# Side-chain substitutions in a minibinder against a Leptospira PF05899 family protein

The target was a PF05899 family protein from Leptospira, possibly a single domain of it, and the binder was a helical minibinder of 68 residues.

Target sequence: MENQVYSGSSIVFMEAMDLSDVISYPIVDVIEGNPDAKIKVLRTKGARTGLMHVSVISAQPSKFHYKFKYDEAFQLIYGHLAILLDSGEQIEMKPGDILTVPAGHDSIFEIYEPSLKFVVVTCS

Starting binder sequence: SVEGMTAKQLLYFLAVIKANYPEVVNEEVAAIVDAWGDGEIDADKLTPEEVERLRQLAAEALEKVKQQ

Modelled complex:
């Protein structure tokens, strides 16, 4: 069948912890350490909406600035991290924790130990 | 680096750049990522010239990200 059917509308399955085919995820606003982040992209677009970027992202102990340019939700799969938001709120996450942040917030991520998160980024 | 990436990896890399660093994305990259997300690109059928163009675009985007 033609190219269009499979990329944008596909059903994507990832076995747990299958991190084959990761690519580098560049983080440039580093405060401390080396994030050495890797990403596995599962989806870039929804079938009926604009951006729907679905991925798993790993990072190493580090501290870096991050701006939430789009609405984002993520769950920590393993590791330990904290996020300091521009509101002054600091959120510490342990495995299983879920955070959703609307677009427009500036933040600082601090990765305390090797961490992996499941991430959805979306906008209309 | 982008040198060892397959065609599919390059497409995903450009999508990552567009999602996280939209300010460094030109019209060509934006169009490619949109077409990829709409299922209009078959990565397995790209010519070597097309794959090399993707690599060039990815390298340029990464360089611009690093210059921020």
């Amino acid at each position: 069948m033609e190219n269009q059917v499979y990329s944008g509308s596909s059903i994507v399955f990832m076995e747990a912890m299958d991190l084959s085919d990761v690519i580098s995820y560049p983080i440039v606003d580093v405060i401390e350490g080396n994030p050495d982040a890797k990403i596995k992209v599962l989806r870039t677009k929804g079938a009926r909406t604009g951006l729907m970027h679905v991925s798993v992202i790993s990072a190493q102990p580090s501290k870096f600035h991050y701006k939430f340019k789009y609405d984002e939700a993520f769950q920590l799969i393993y590791g330990h991290l904290a996020i300091l938001l521009d509101s002054g709120e600091q959120i510490e996450m342990k495995p299983g924790d879920i955070l959703t942040v609307p677009a427009g917030h500036d933040s600082i991520f601090e990765i305390y130990e090797p961490s992996l998160k499941f991430v959805v980024v979306t906008c209309s | 680096s982008v040198e060892g990436m397959t065609a599919k990896q390059l497409l995903y890399f450009l999508a990552v750049i567009k999602a996280n660093y939209p300010e460094v994305v030109n019209e060509e990259v934006a169009a490619i990522v949109d077409a990829w997300g709409d299922g209009e690109i078959d990565a397995d059928k790209l010519t070597p010239e097309e794959v090399e163009r993707l690599r060039q675009l990815a390298a340029e985007a990464l360089e611009k990200v690093k210059q921020q």

The site combined a strand surface, including target Ile39, Val41 and His53, with loops bearing Ile23, Tyr25, Pro26, Lys45 and Lys69. The binder's first helix made most of the contacts. The loop after it met target Lys69, the second helix met Lys45, and the third reached Pro26 and Val28.

All structures and binding effects described here were computed, not measured. Each round altered the working design, the best binder so far, and was compared with it.

## Round 1: proline 22 to valine and aspartate 42 to valine

The predicted effect of this pair was negative. Binder Pro22 had rested against target Lys69, while Asp42, also in a loop, had no consistent partner. The variant could not be placed reliably on the target. Losing proline's rigidity or aspartate's charge might have mattered, but their effects could not be separated.

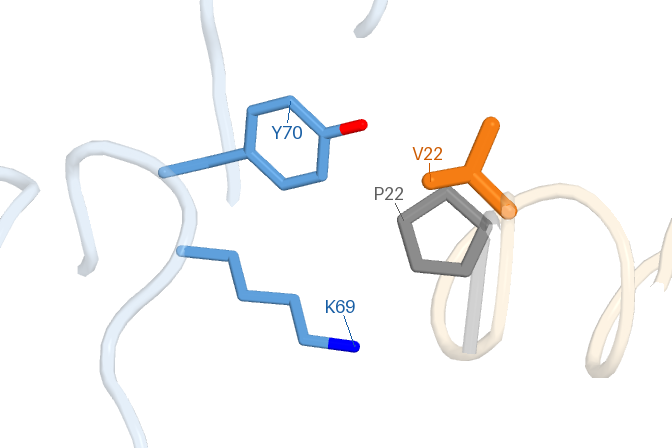
Proline 22 to valine is shown near target Lys69 and Tyr70, with the old side chain gray, the new one orange and target residues blue. Here and below, any dashes link polar atoms that lie close in one sampled model; some don't hold up in repeat predictions, and the text doesn't count them.

## Round 2: tyrosine 12 to phenylalanine and proline 22 to leucine

This variant came out behind in the prediction. Binder Tyr12, in the first helix, had packed against target Val41. The substitutions removed its hydroxyl and the proline beside target Lys69, and the binding arrangement became uncertain, leaving the cause open.

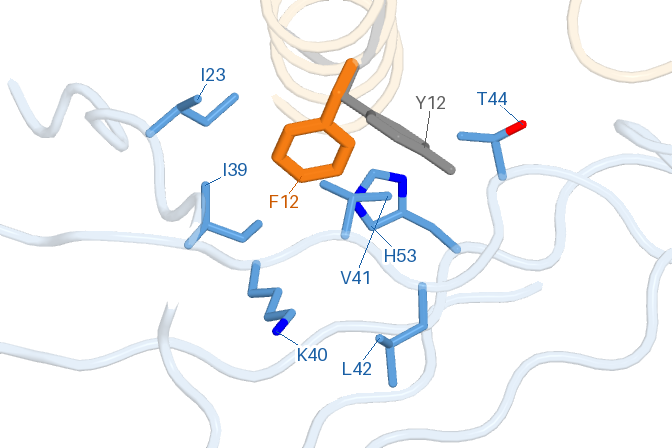
Tyrosine 12 to phenylalanine is shown near target Ile23, Val41 and Thr44, with the variant superimposed on the earlier pose.

## Round 3: aspartate 38 to glutamate

The variant was predicted to bind worse. Binder Asp38, in the second helix, had formed a salt bridge with target Lys45. Glutamate kept the charge but added a methylene, and no dependable pose emerged. The longer reach may have positioned the carboxylate poorly.

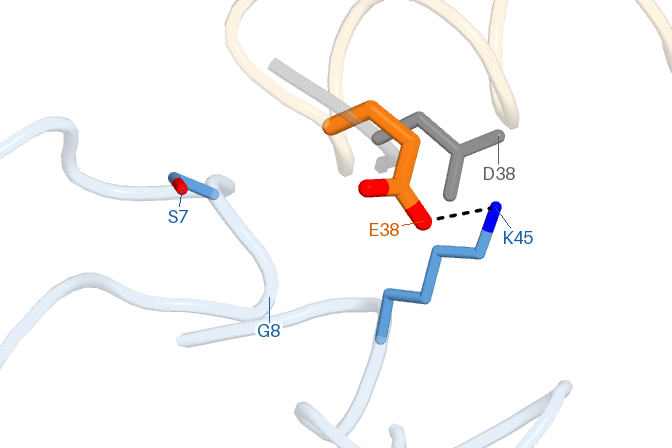
Aspartate 38 to glutamate is shown with target Ser7, Gly8 and Lys45.

## Round 4: lysine 45 to alanine

Predicted binding was essentially unchanged. The binder's own Lys45, a loop residue, had no lasting target contact, and neither did alanine. Binder Pro22 lost its packing on target Lys69 at no evident cost. The starting sequence remained the working design.

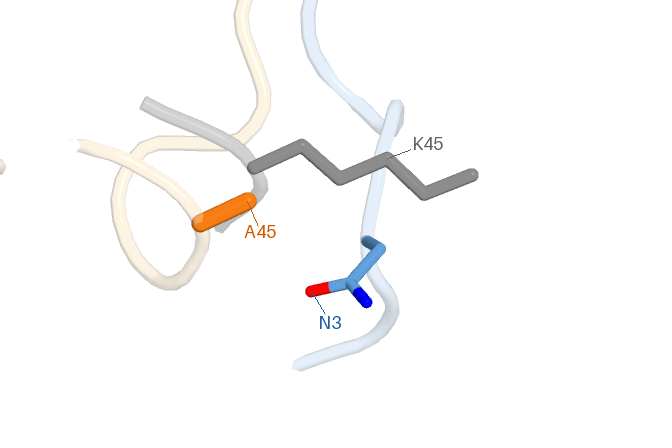
Binder lysine 45 to alanine is shown with target Asn3.

## Round 5: glutamate 23 to glutamine and aspartate 34 to threonine

Together these substitutions were expected to reduce affinity. Binder Glu23, in the loop, had made a salt bridge with target Lys69, and Asp34, in the second helix, had grazed target Lys45. The variant had no well-defined pose. Both acids were removed at once, so neither could be shown to be necessary.

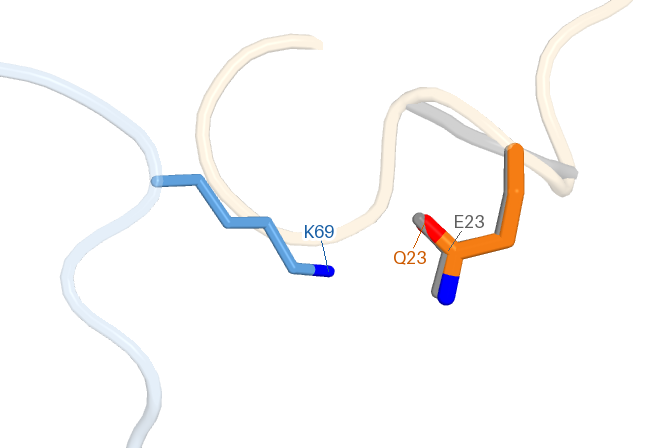
Glutamate 23 to glutamine is shown beside target Lys69, with the variant overlaid on the earlier pose.

## Round 6: tyrosine 12 to aspartate

Aspartate came out ahead in the prediction and entered the working design. Like tyrosine, it packed against target Val41, so the contacts did not explain the gain. A shorter side chain may have let the first helix sit more comfortably on the strand.

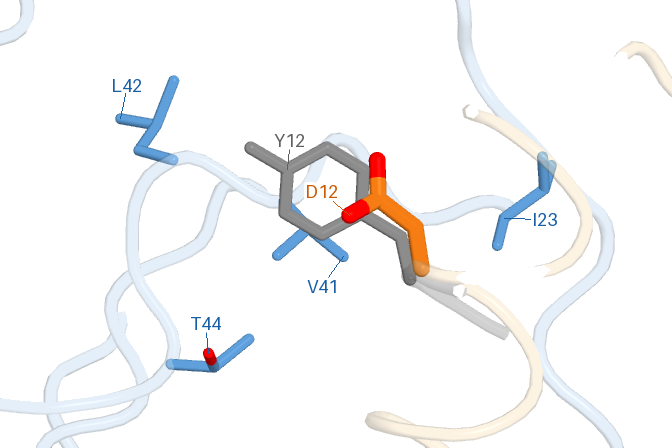
Tyrosine 12 to aspartate is shown with target Ile23, Val41, Leu42 and Thr44.

## Round 7: asparagine 20 to valine and aspartate 38 to phenylalanine

The predicted effect was neutral. At the end of the first helix, binder Val20 kept asparagine's packing on target Tyr25 and the backbone hydrogen bond to Lys69, but lost the hydrogen bond to Tyr25. Binder Phe38 lay against target Lys45 without a salt bridge. Binder Tyr21, Pro22 and Asp34 gained packing on target Pro26, Tyr70 and Lys45 respectively, perhaps offsetting the polar losses. The pair was not kept.

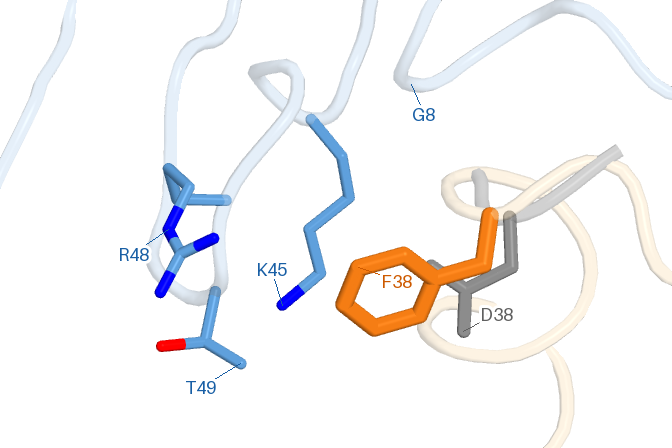
Aspartate 38 to phenylalanine is shown with target Gly8, Lys45, Arg48 and Thr49.

## Round 8: aspartate 34 to glutamine and leucine 62 to tryptophan

The pair fell behind in the prediction. Binder Gln34 only brushed target Lys45, as aspartate had. In the third helix, Trp62 retained leucine's contact with target Pro26 and also reached Val28. The wider contact evidently did not compensate for some other cost, possibly the indole's bulk or the lost charge.

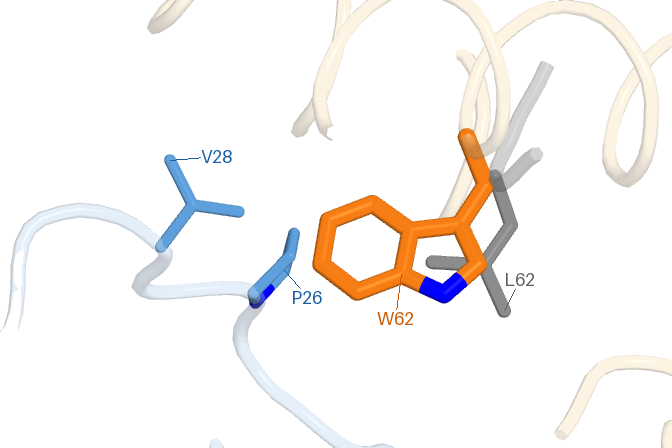
Leucine 62 to tryptophan is shown against target Pro26 and Val28.

## Round 9: aspartate 34 to glutamate

Expected affinity stayed about level. The longer binder side chain turned a glancing contact with target Lys45 into a salt bridge. Surface ion pairs often contribute little because water competes for both charges, which may have applied here. Asp34 stayed.

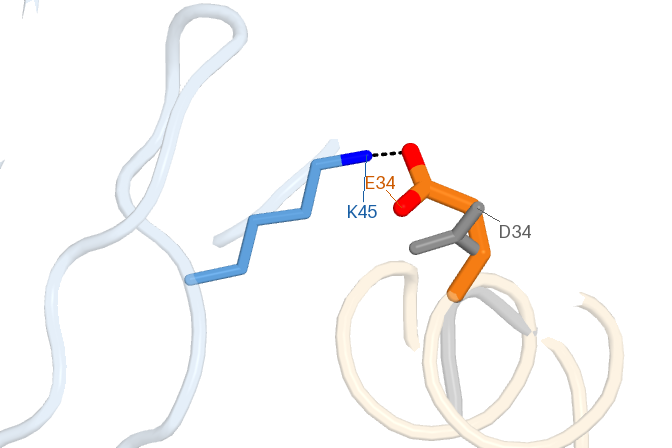
Aspartate 34 to glutamate is shown with target Lys45.

## Round 10: glycine 37 to leucine

The predicted effect was strongly negative. Binder Gly37, in the second helix, had formed a backbone hydrogen bond with target Ser7. With leucine there, no reliable complex was obtained, suggesting that this close approach left little room for a side chain.

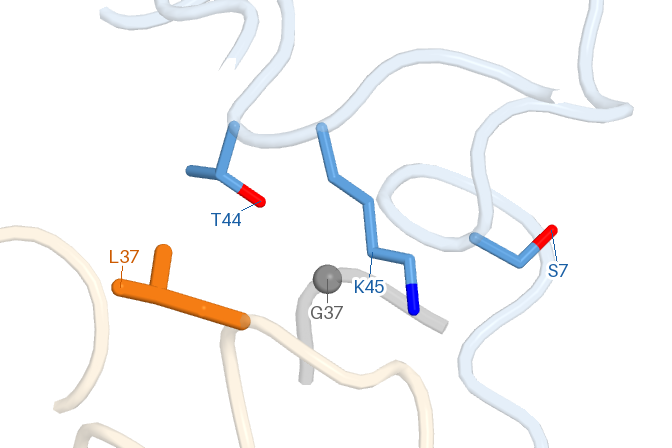
Glycine 37 to leucine is shown near target Ser7, Thr44 and Lys45.

## Round 11: glutamine 9 to alanine and proline 22 to serine

The prediction registered no real difference, and neither substitution was retained. In the first helix, binder Ala9 only skimmed target Ile23, where glutamine had packed. Ser22 touched target Lys69 lightly, whereas proline had brushed both Lys69 and Tyr70. Binder Tyr21 gained packing on target Pro26. Proline was thus replaceable, at least by a small polar residue in this pairing.

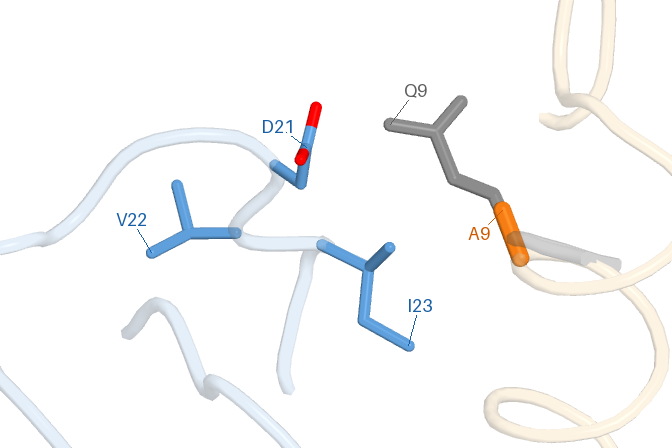
Glutamine 9 to alanine is shown with target Asp21, Val22 and Ile23.

## Round 12: aspartate 12 to methionine and phenylalanine 13 to tryptophan

This variant was predicted to bind far worse. Binder Asp12 and Phe13 had packed on target Val41 and Ile23 respectively, and the variant lacked a trustworthy pose. Enlarging adjacent residues may have crowded the first helix off the surface, though either substitution could have been responsible.

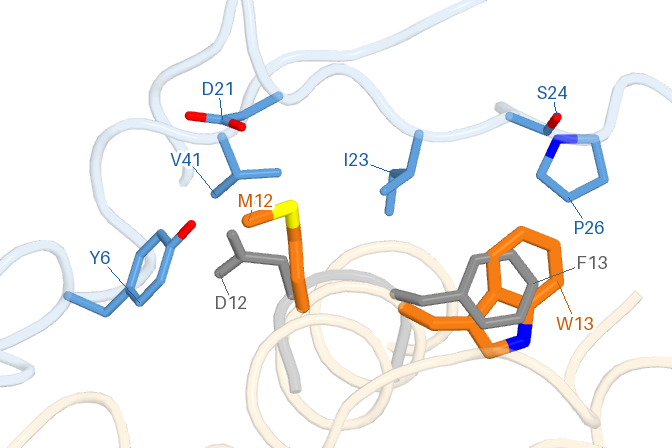
Aspartate 12 to methionine and phenylalanine 13 to tryptophan are shown near target Ile23, Pro26 and Val41.

## Round 13: glutamine 9 to leucine

Leucine finished about even in the prediction and was not adopted. It preserved the binder's packing on target Ile23 and added contact with Asp21. A hydrocarbon side chain has little to offer a carboxylate, and position 9 appeared fairly permissive.

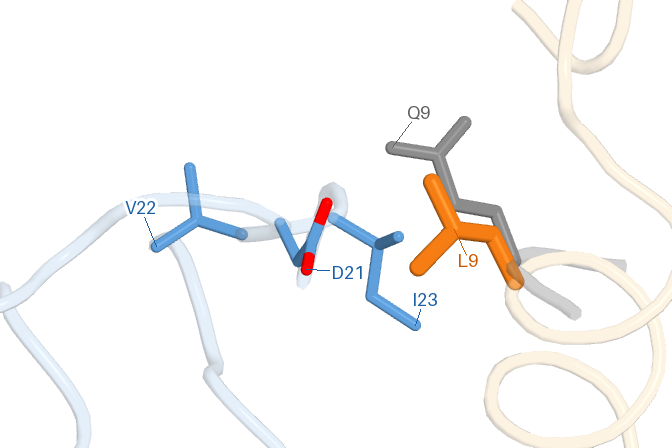
Glutamine 9 to leucine is shown with target Asp21, Val22 and Ile23.

## Round 14: glycine 37 to tyrosine

Tyrosine was expected to reduce affinity sharply. Where glycine had allowed the binder backbone to hydrogen-bond with target Ser7, the variant gave no convincing placement. Aromatic and aliphatic replacements had now fared alike, pointing to a shortage of space.

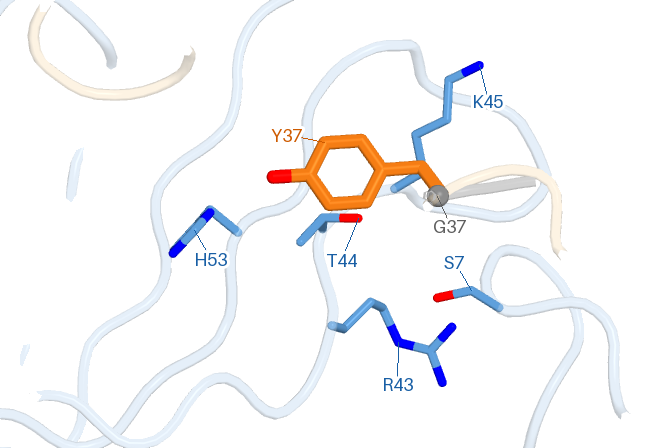
Glycine 37 to tyrosine is shown near target Ser7, Thr44 and Lys45, with the variant superimposed on the earlier pose.

## Round 15: leucine 62 to phenylalanine

The substitution made little difference to predicted binding. Binder Phe62 packed on target Pro26 just as leucine had, suggesting that either nonpolar group could cover the proline ring. Leu62 was retained.

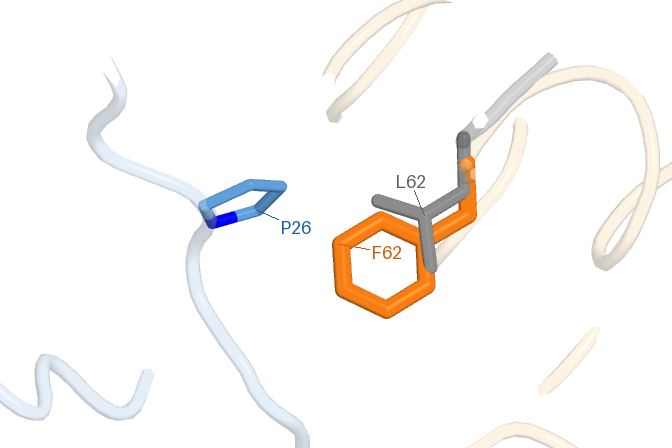
Leucine 62 to phenylalanine is shown against target Pro26.

## Round 16: alanine 19 to valine and glutamate 23 to serine

The predicted effect was positive, and both substitutions joined Asp12 in the working design. Binder Ala19, in the first helix, had packed on target His53, and valine extended that contact to Leu51 and Tyr70. Ser23 gave up the salt bridge to target Lys69 and found no regular partner. Better filling of a largely nonpolar recess was a plausible explanation, although valine was never tested alone. The salt bridge was dispensable in this setting.

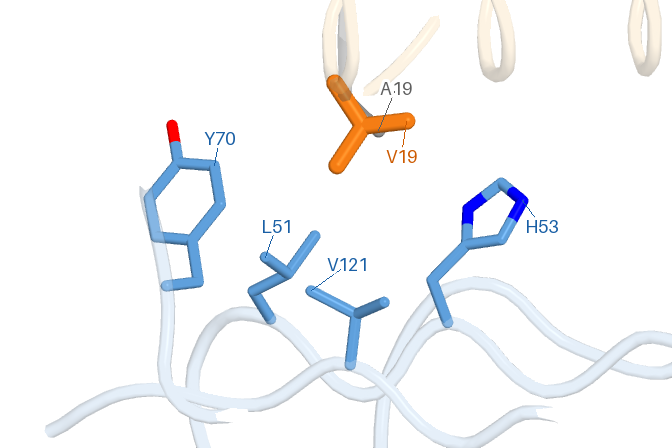
Alanine 19 to valine is shown among target Leu51, His53, Tyr70 and Val121.

## Round 17: asparagine 20 to tyrosine

The variant was predicted to bind better and became the working design. Binder Tyr20 lost asparagine's hydrogen bond to target Tyr25 but kept the packing there and the backbone bond to Lys69, while also reaching Tyr66. Elsewhere, binder Val65 gained contact with target Val28, and binder Val16 lost contact with Tyr25. The ring probably suited this aromatic neighborhood by reaching surface that asparagine, or valine in round 7, could not.

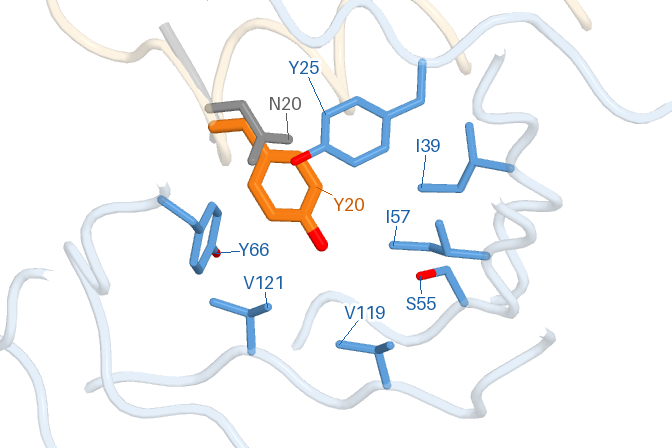
Asparagine 20 to tyrosine is shown with target Tyr25, Ile39, Ile57, Tyr66 and Val119.

## The resulting design

The best design carried tyrosine 12 to aspartate, alanine 19 to valine, asparagine 20 to tyrosine and glutamate 23 to serine. It came out far ahead of the start in the prediction, with a confidently modelled interface.

Final binder sequence: SVEGMTAKQLLDFLAVIKVYYPSVVNEEVAAIVDAWGDGEIDADKLTPEEVERLRQLAAEALEKVKQQ

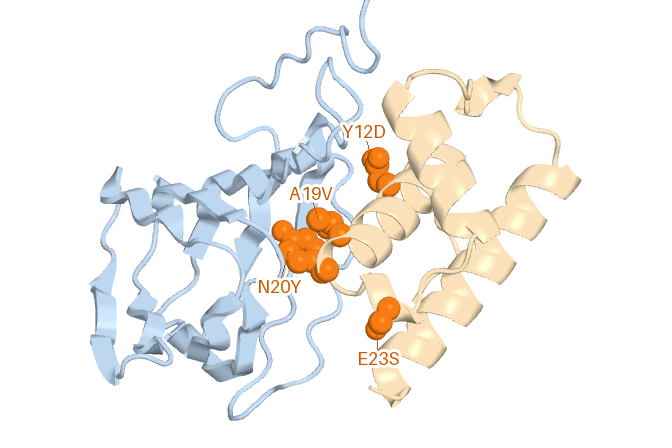
The final complex is shown with the target pale blue, the binder pale orange and the side chains that differ from the start as orange spheres.

## What this target wants from a binder

The predictions favored a closely fitted first helix. Binder position 12 did best with a short aspartate against target Val41. A compact hydrophobic valine at 19, introduced together with Ser23, fitted among target Leu51, His53, Tyr70 and Val121, and an aromatic tyrosine at 20 met Tyr25 and Tyr66.

Around these, binder Phe13, Ile17, Tyr21 and Leu62 provided nonpolar cover for target Pro26, with Tyr21 also hydrogen-bonding to its backbone. Binder Val16 covered target Ile39. In the second helix, the predictions favored glycine at 37 and aspartate over glutamate at 38, beside target Ser7 and Lys45.

The changes to avoid, by these predictions, were bulky residues at binder position 37 and enlargement of 12 and 13 together. An extra salt bridge at 34 or extra contact at 9 brought no predicted gain, whereas both designs that extended packing at 19 or 20 came out ahead.